# Reading the interface between a nanobody and a DUF4369 protein

The binder covers a largely helical surface of a DUF4369 domain-containing protein from a Saprospiraceae bacterium, where aromatic side chains lie among charged ones. All structures and binding effects here are computed, not measured.

Target: MKTIILIILTIIALGCTRKNNVHIEDQDKIIVNKNYIFCNCVFQANKRLGIEQIDNNKKIKLDGSSEVYFINEGFSIDFDEEYEFVSNYLDSLENSGSFKSYNDNSLILAKCLALYNSEKLNRFVRKQIDLNDAIK

Starting nanobody: QVQLVETGGGLVQPGGSLKLSCAASGSDISNYIMGWYRQAPGKQRELVATMFRNGSPKSEDSVKGRFTISRDNAKNTVYLQMNSLKPEDTAVYYCNAVSAPFFGLDYWGQGTQVTVSS

Computed backbone of the complex, before any changes:
């Protein structure tokens, strides 16, 4: 009786610990890489706005929040592939006419939050993490 | 620290061709995602073409089949070959360089005017 109860409690504890540790780590990596891609979406969308911030100093200073996520140890994205992924997303919105402003304003945050919350982005990030882990 | 200088703009008739150059100095352009943008008066800036670091080119749908981006690493220069030019291609064309992995910093040239009129 006591031996059977001990075995059952051990099995339950091991199963819970195993599931929680694996899922928590994987989701933390997903969030870090999605946050980085969100910053890229805002960056690329701002570049498509045009006139508002042409600086004669050869560059436009923009938000640097991507640096926070790039230096995270969970960062696992190929820069060229994610840059192209975001570029293609923004192209698809322009081609379909999605996110039209009622007052001709830019809807950068709405476009990029829609990407952030999409299953397409979740799948892309999971694939990038798996490819990076395989190389290592 | 890269400096970009665009050349090759000018006045051309519809159906004509131009080749734009973006000469870079201070850094090797093969480490950057290079882009051509254009902006017509009263309009937003439009991405035209991209050159990825691995050498893959991409032209946007609005110019696909007519405009081609290319890169010459030995000359540290990217090009935009523009064929079958139309009046709606009239704009200032800008070269852009994006340094991985920091999005808070990119580089622009001063632009070159392309005018397509009959």
């Amino acid at each position: 009786m006591k031996t059977i109860i001990l075995i059952i409690l051990t099995i339950i504890a091991l199963g819970c610990t195993r599931k929680n540790n694996v899922h928590i780590e994987d989701q933390d990596k997903i969030i870090v890489n999605k946050n980085y891609i969100f910053c890229n979406c805002v960056f690329q969308a701002n570049k498509r706005l045009g006139i508002e911030q042409i600086d004669n100093n050869k560059k436009i200073k923009l938000d640097g929040s991507s640096e926070v996520y790039f230096i995270n140890e969970g960062f696992s994205i190929d820069f060229d592939e994610e840059y192209e992924f975001v570029s293609n997303y923004l192209d698809s919105l322009e081609n379909s006419g999605s996110f039209k402003s009622y007052n001709d304003n830019s809807l950068i945050l709405a476009k990029c939050l829609a990407l952030y919350n999409s299953e397409k982005l979740n799948r892309f990030v999971r694939k990038q993490i798996d490819l990076n882990d395989a190389i290592k | 620290q890269v400096q970009l200088v665009e050349t090759g703009g000018g006045l051309v008739q519809p159906g004509g061709s131009l080749k734009l150059s973006c000469a870079a100095s201070g850094s090797d352009i093969s480490n950057y995602i290079m882009g051509w943008y254009r902006q017509a008066p009263g309009k937003q800036r439009e991405l035209v073409a991209t050159m990825f670091r691995n050498g893959s080119p991409k032209s946007e749908d609005s110019v696909k089949g007519r405009f081609t981006i290319s890169r010459d690493n030995a000359k540290n220069t990217v090009y935009l070959q523009m064929n079958s030019l139309k009046p709606e291609d009239t704009a200032v064309y800008y070269c852009n360089a994006v340094s991985a992995p920091f999005f808070g910093l990119d580089y622009w040239g001063q632009g070159t005017q392309v005018t397509v009129s009959s």

Numbering is sequential along each chain, not by an antibody scheme. Mutated residues belong to the binder and their contact partners to the target. Each trial modifies the reference, the best design so far.

## Trial 1: V98I

Val98, in CDR3, rests against target Phe43 and Tyr83. Does V98I help or hurt?

Result: It hurts predicted binding. Isoleucine keeps both partners, so the contacts leave this unexplained; its extra carbon may crowd the site.

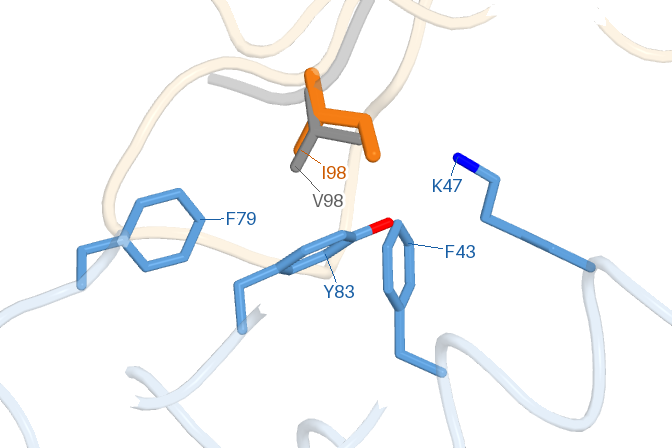
V98I beside Phe43 and Tyr83, with the old side chain gray, the new one orange and target residues blue. Dashes in these pictures mark polar contacts in a single prediction; the text counts only contacts that most of the models share.

## Trial 2: I33L/G104Q

Ile33, in CDR1, meets target Phe79 and Tyr83; Gly104, in CDR3, skims the loop from Ile60 to Gly64. Does I33L/G104Q change the binder's hold?

Result: Yes, the modelled hold loosens. Leu33 keeps both partners and Gln104 makes a backbone hydrogen bond with Leu62, but binder Phe103 loses its bond to Ser66. Either mutation could be responsible.

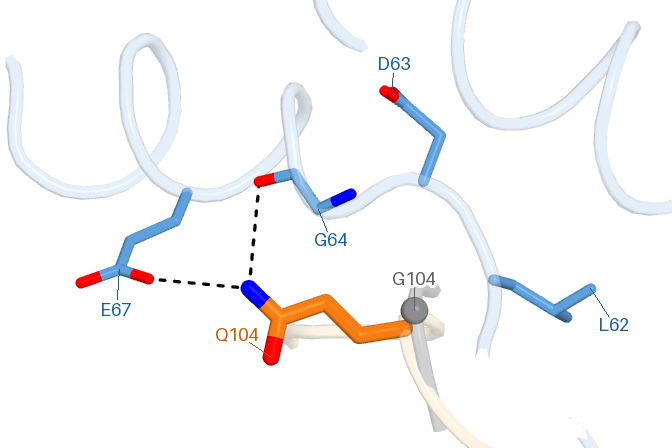
G104Q with target Leu62, Asp63, Gly64 and Glu67.

## Trial 3: F52I/V98Y

Phe52, in CDR2, contacts target Glu84, while Val98 meets Phe43 and Tyr83. What verdict would you give F52I/V98Y?

Result: Unfavourable; predicted binding falls. Both positions keep their partners and Ile52 adds Asp80, but binder Phe103 loses Phe79 and its Ser66 bond. A bulky Tyr98 may displace it, though Ile52 could contribute.

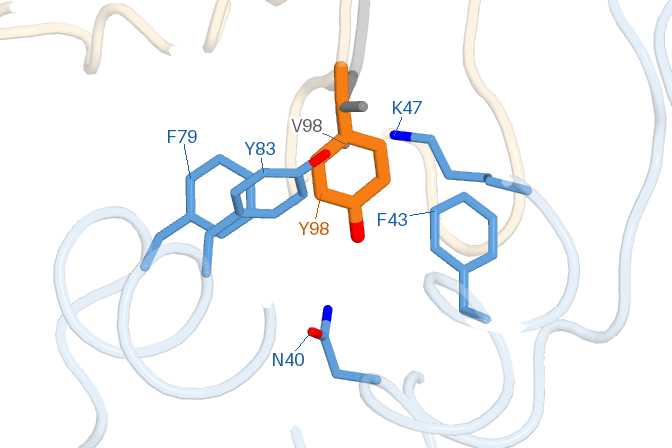
V98Y among target Phe43, Phe79 and Tyr83.

## Trial 4: N96Y/G104L

Asn96, in CDR3, hydrogen-bonds to target Lys47; Gly104 brushes the loop around Leu62. Is N96Y/G104L likely to harm binding?

Result: Yes, harm is predicted. Tyr96 finds no stable partner, Leu104 makes only glancing contact, and binder Tyr37 also loses its Lys47 bond. Depriving that lysine of polar partners is one plausible cost.

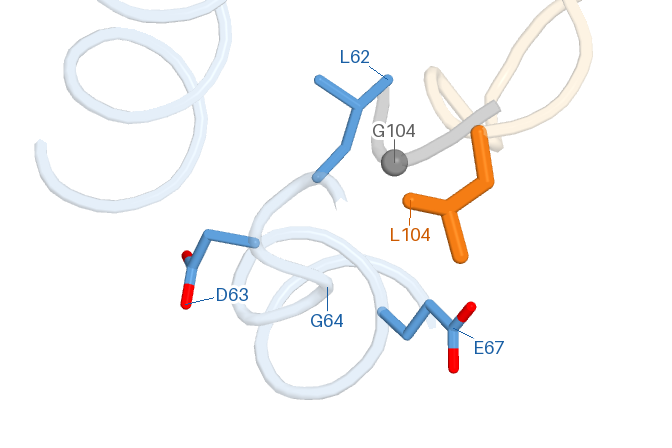
G104L near target Leu62, Asp63 and Glu67.

## Trial 5: I33R/P101K

Ile33 lies against target Phe79 and Tyr83. Pro101, in CDR3, touches Phe70 and bonds through its backbone to Tyr36. Is the binder worse than the reference after I33R/P101K?

Result: Yes, it is predicted to be far worse. No reliable binding arrangement emerges, so new contacts are unknown. Long, charged side chains may suit these aromatic surroundings poorly.

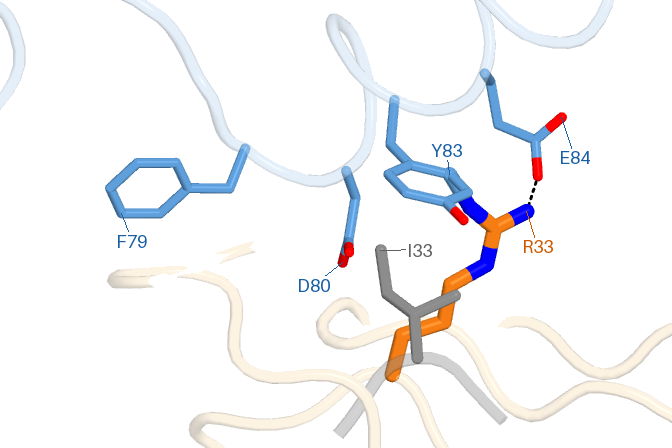
I33R with target Phe79, Asp80, Tyr83 and Glu84.

## Trial 6: I33G

This mutation removes the side chain that meets target Phe79 and Tyr83. Does I33G weaken or strengthen the grip?

Result: It greatly weakens the predicted grip, leaving the binder's placement uncertain. Ile33 probably supplies important hydrophobic contact and may also support neighbouring loops.

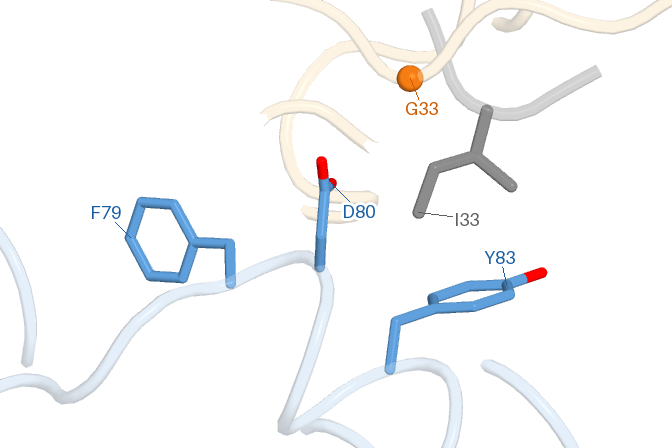
I33G beside target Phe79, Asp80 and Tyr83.

## Trial 7: N54R

Asn54, in CDR2, only grazes target Asp80. Does N54R help or hurt?

Result: It helps predicted binding and becomes the reference. Arg54 forms salt bridges with Asp80 and Glu84, plus a backbone hydrogen bond to Asp80. Its length and positive charge apparently suit this acidic patch.

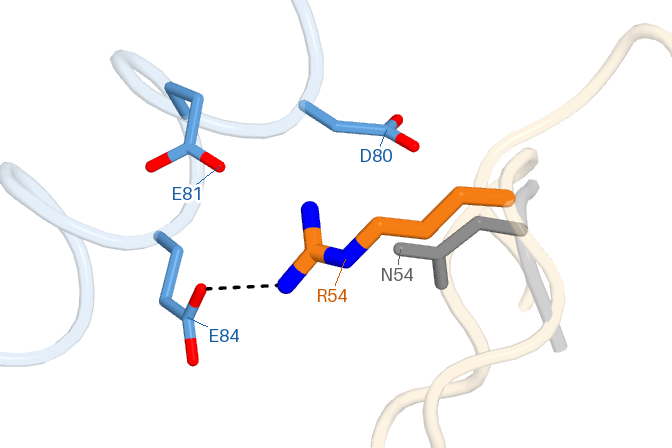
N54R with target Asp80, Glu81 and Glu84.

## Trial 8: F103L/L105I

In CDR3, Phe103 nestles among target Tyr36, Cys39, Asn40, Phe43, Ser66, Phe79 and Tyr83; Leu105 touches Lys59. Does the binder hold on differently with F103L/L105I?

Result: Yes, it holds better in the model, and both mutations join the reference. Leu103 gives up Tyr83 and the Ser66 hydrogen bond, while Ile105 keeps Lys59. Binder Val98 gains Phe79 and binder Pro101 settles against Tyr36. Smaller leucine may let the loop seat better, but neither mutation is tested alone.

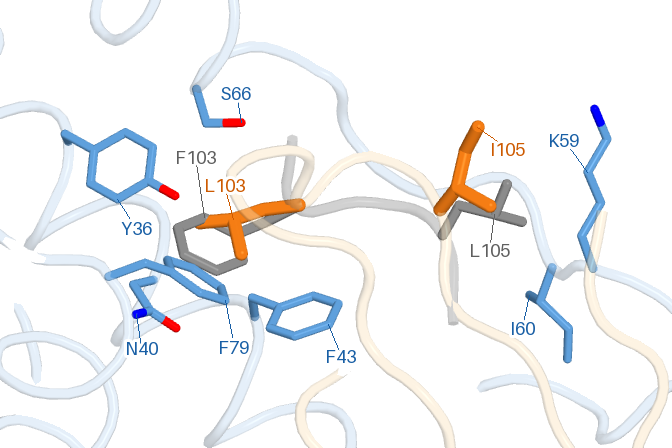
F103L/L105I with target Tyr36, Phe43, Lys59 and Phe79.

## Trial 9: K58L/P101V

Lys58, in CDR2, hydrogen-bonds to target Asn88 and pairs with Asp91; Pro101 contacts Tyr36 and Phe70. What is your verdict on K58L/P101V?

Result: Neutral; predicted binding is about level, and the reference stays. Leu58 loses both polar links. Val101 keeps Phe70, while binder Ala100 takes over the backbone bond to Tyr36. The lysine's links may be dispensable, unless the changes offset each other.

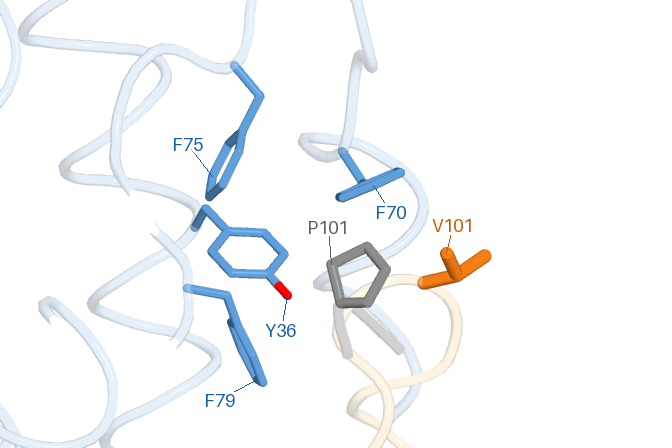
P101V among target Tyr36, Phe70, Phe75 and Phe79.

## Trial 10: P101V/L103S

Pro101 meets target Tyr36 and Phe70; Leu103 fills the pocket around Cys39 and Phe43. Is P101V/L103S likely to be harmful?

Result: Yes, severely so in the prediction. Ser103 hydrogen-bonds to Tyr36 but loses Cys39, Asn40, Phe43 and Ser66, and Val101 scarcely reaches Phe70. Since P101V is tolerated in trial 9, the underfilled pocket is the likelier cause.

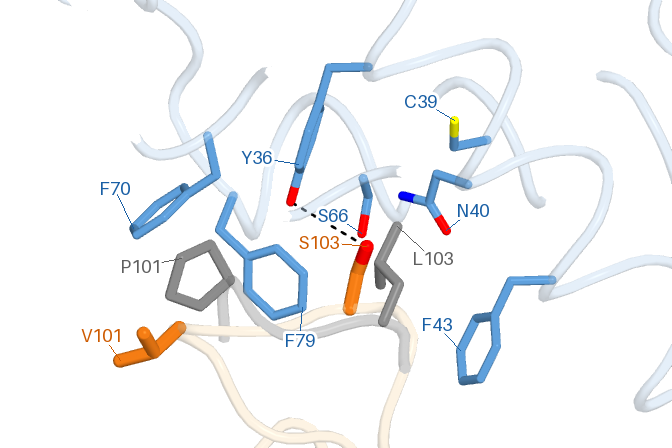
P101V/L103S with target Tyr36, Cys39, Phe43 and Phe70.

## Trial 11: R54I/N96S

Arg54 pairs with target Asp80 and Glu84, and Asn96 bonds to Lys47. Does R54I/N96S leave a worse binder than the reference?

Result: Yes, far worse by prediction, with no dependable model of the complex. Isoleucine cannot form salt bridges and serine may fall short of Lys47; their separate effects are unknown.

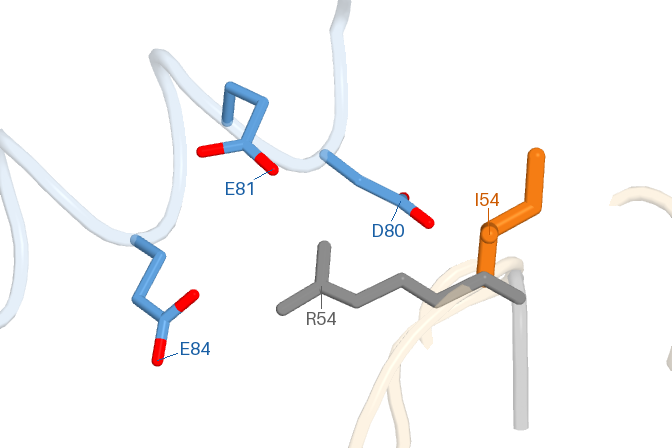
R54I laid onto the earlier design's pose, near target Asp80, Glu81 and Glu84.

## Trial 12: F52Y/A100M

Phe52 now lies against target Asp80, Tyr83 and Glu84; Ala100, in CDR3, touches Phe79. Does F52Y/A100M weaken or strengthen the grip?

Result: It strengthens the modelled grip, and both mutations enter the reference. Tyr52 keeps the same partners, while Met100 adds Tyr36 and Tyr83. Phe79 gains binder Pro101 but loses binder Ile33, Val98 and Leu103. Either tyrosine's greater polarity beside acids or methionine's reach could help.

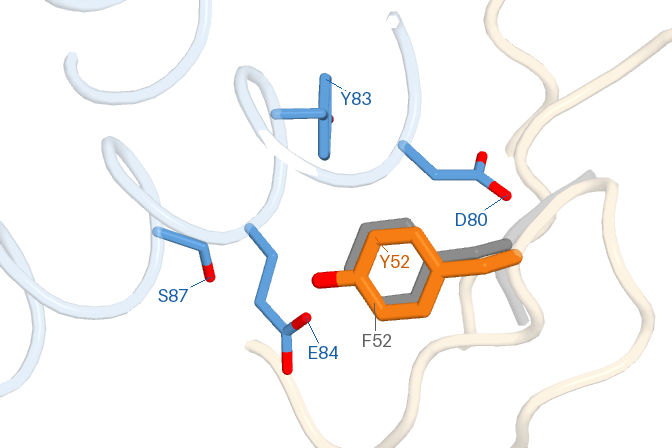
F52Y beside target Asp80, Tyr83, Glu84 and Ser87.

## Trial 13: P101S/F102W

Pro101 now meets target Tyr36, Phe70, Phe75 and Phe79; neighbouring Phe102 touches Phe70. Does P101S/F102W help or hurt?

Result: It hurts computed binding. Ser101 retains only Phe70, and Trp102 contacts Glu67 instead of Phe70. Reduced hydrophobic coverage is a plausible cause, though either mutation could drive the loss.

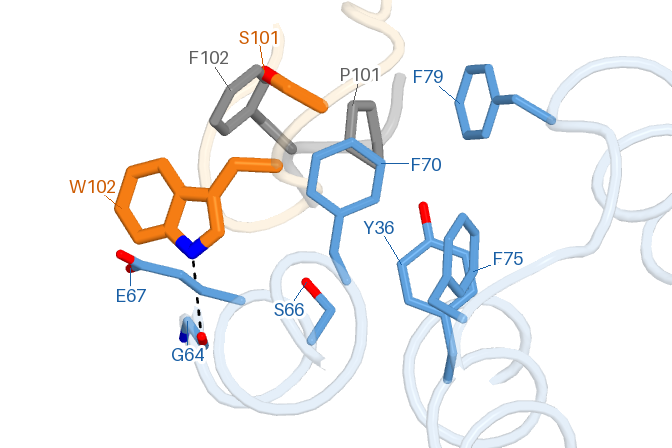
P101S/F102W with target Tyr36, Glu67, Phe70 and Phe75.

## Trial 14: R53W/L103H

Arg53, in CDR2, contacts target Asp80 and bonds to it through the backbone; Leu103 occupies the Phe43 pocket. Does R53W/L103H alter the hold?

Result: Yes, the predicted hold is much weaker. Trp53 keeps the backbone bond and touches Phe79, but His103 leaves the pocket for Phe70. As with serine, a polar residue seems to fit poorly here, although losing Arg53's charge may also matter.

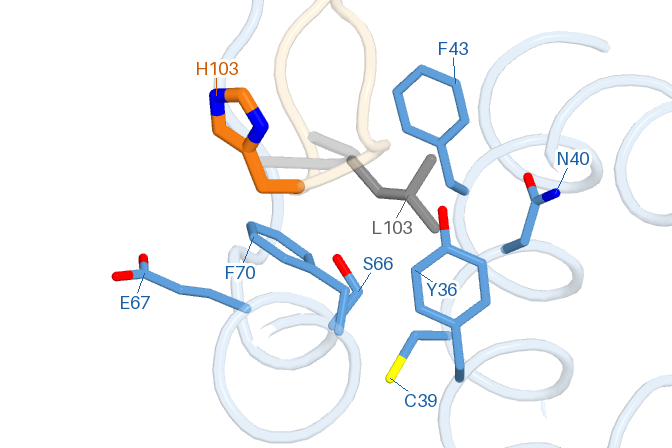
L103H with target Tyr36, Cys39, Phe43 and Phe70.

## Trial 15: I33T

Ile33 now rests against target Tyr83 alone. What verdict would you give I33T?

Result: Strongly unfavourable; predicted binding drops sharply. Thr33 still touches Tyr83, but binder Tyr52 loses Asp80, and binder Arg53 and Arg54 lose their backbone bonds to it. Isoleucine's shape and hydrophobicity may help position CDR2.

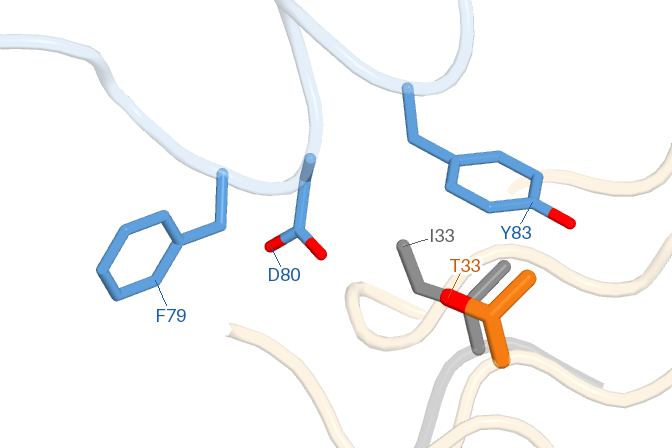
I33T near target Phe79, Asp80 and Tyr83.

## Trial 16: M100G

Met100 spans target Tyr36, Phe79 and Tyr83. Is M100G likely to harm binding?

Result: No, it is predicted to be roughly neutral, and the reference stays. Gly100 only skims Phe79, but binder Ile33 and Val98 regain that ring, perhaps compensating. Methionine looks dispensable, which hints that Tyr52 matters more in trial 12.

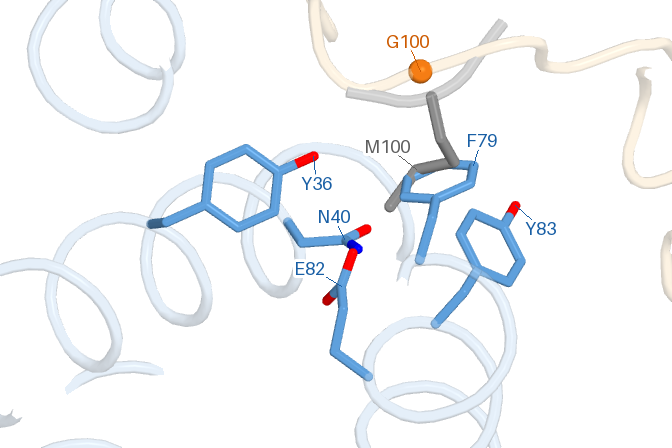
M100G with target Tyr36, Phe79 and Tyr83.

## The final design

The best design carries F52Y/N54R/A100M/F103L/L105I. Its interface is confidently modelled, and its predicted binding is far better than that of the starting nanobody.

Final nanobody: QVQLVETGGGLVQPGGSLKLSCAASGSDISNYIMGWYRQAPGKQRELVATMYRRGSPKSEDSVKGRFTISRDNAKNTVYLQMNSLKPEDTAVYYCNAVSMPFLGIDYWGQGTQVTVSS

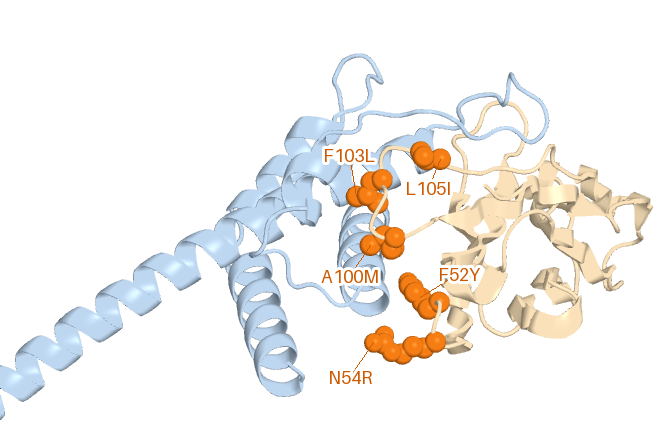
The final complex, with the target pale blue, the binder pale orange and side chains that differ from the start as orange spheres.

## What this target wants

The predictions favour closely fitted hydrophobic side chains on the aromatic surface: binder Ile33 against target Tyr83, Val98 against Phe43 and Tyr83, and Leu103 in the pocket lined by Tyr36, Cys39 and Phe43. Binder Pro101 and Phe102 cover target Phe70, with valine apparently tolerated at 101.

Around this core, they favour complementary polar chemistry. Binder Arg54 faces the acidic patch, pairing with target Asp78 and Asp80 in the final model, with Tyr52 and Arg53 alongside. Binder Asn96 and Asp106 engage target Lys47. Binder positions 58 and 100 appear more forgiving.

The models argue against shrinking binder residue 33 or making it polar, and against enlarging residue 98. With less certainty, because these changes come in pairs, they also disfavour polar residues at 103, replacing Gly104, and removing Arg54 or Asn96.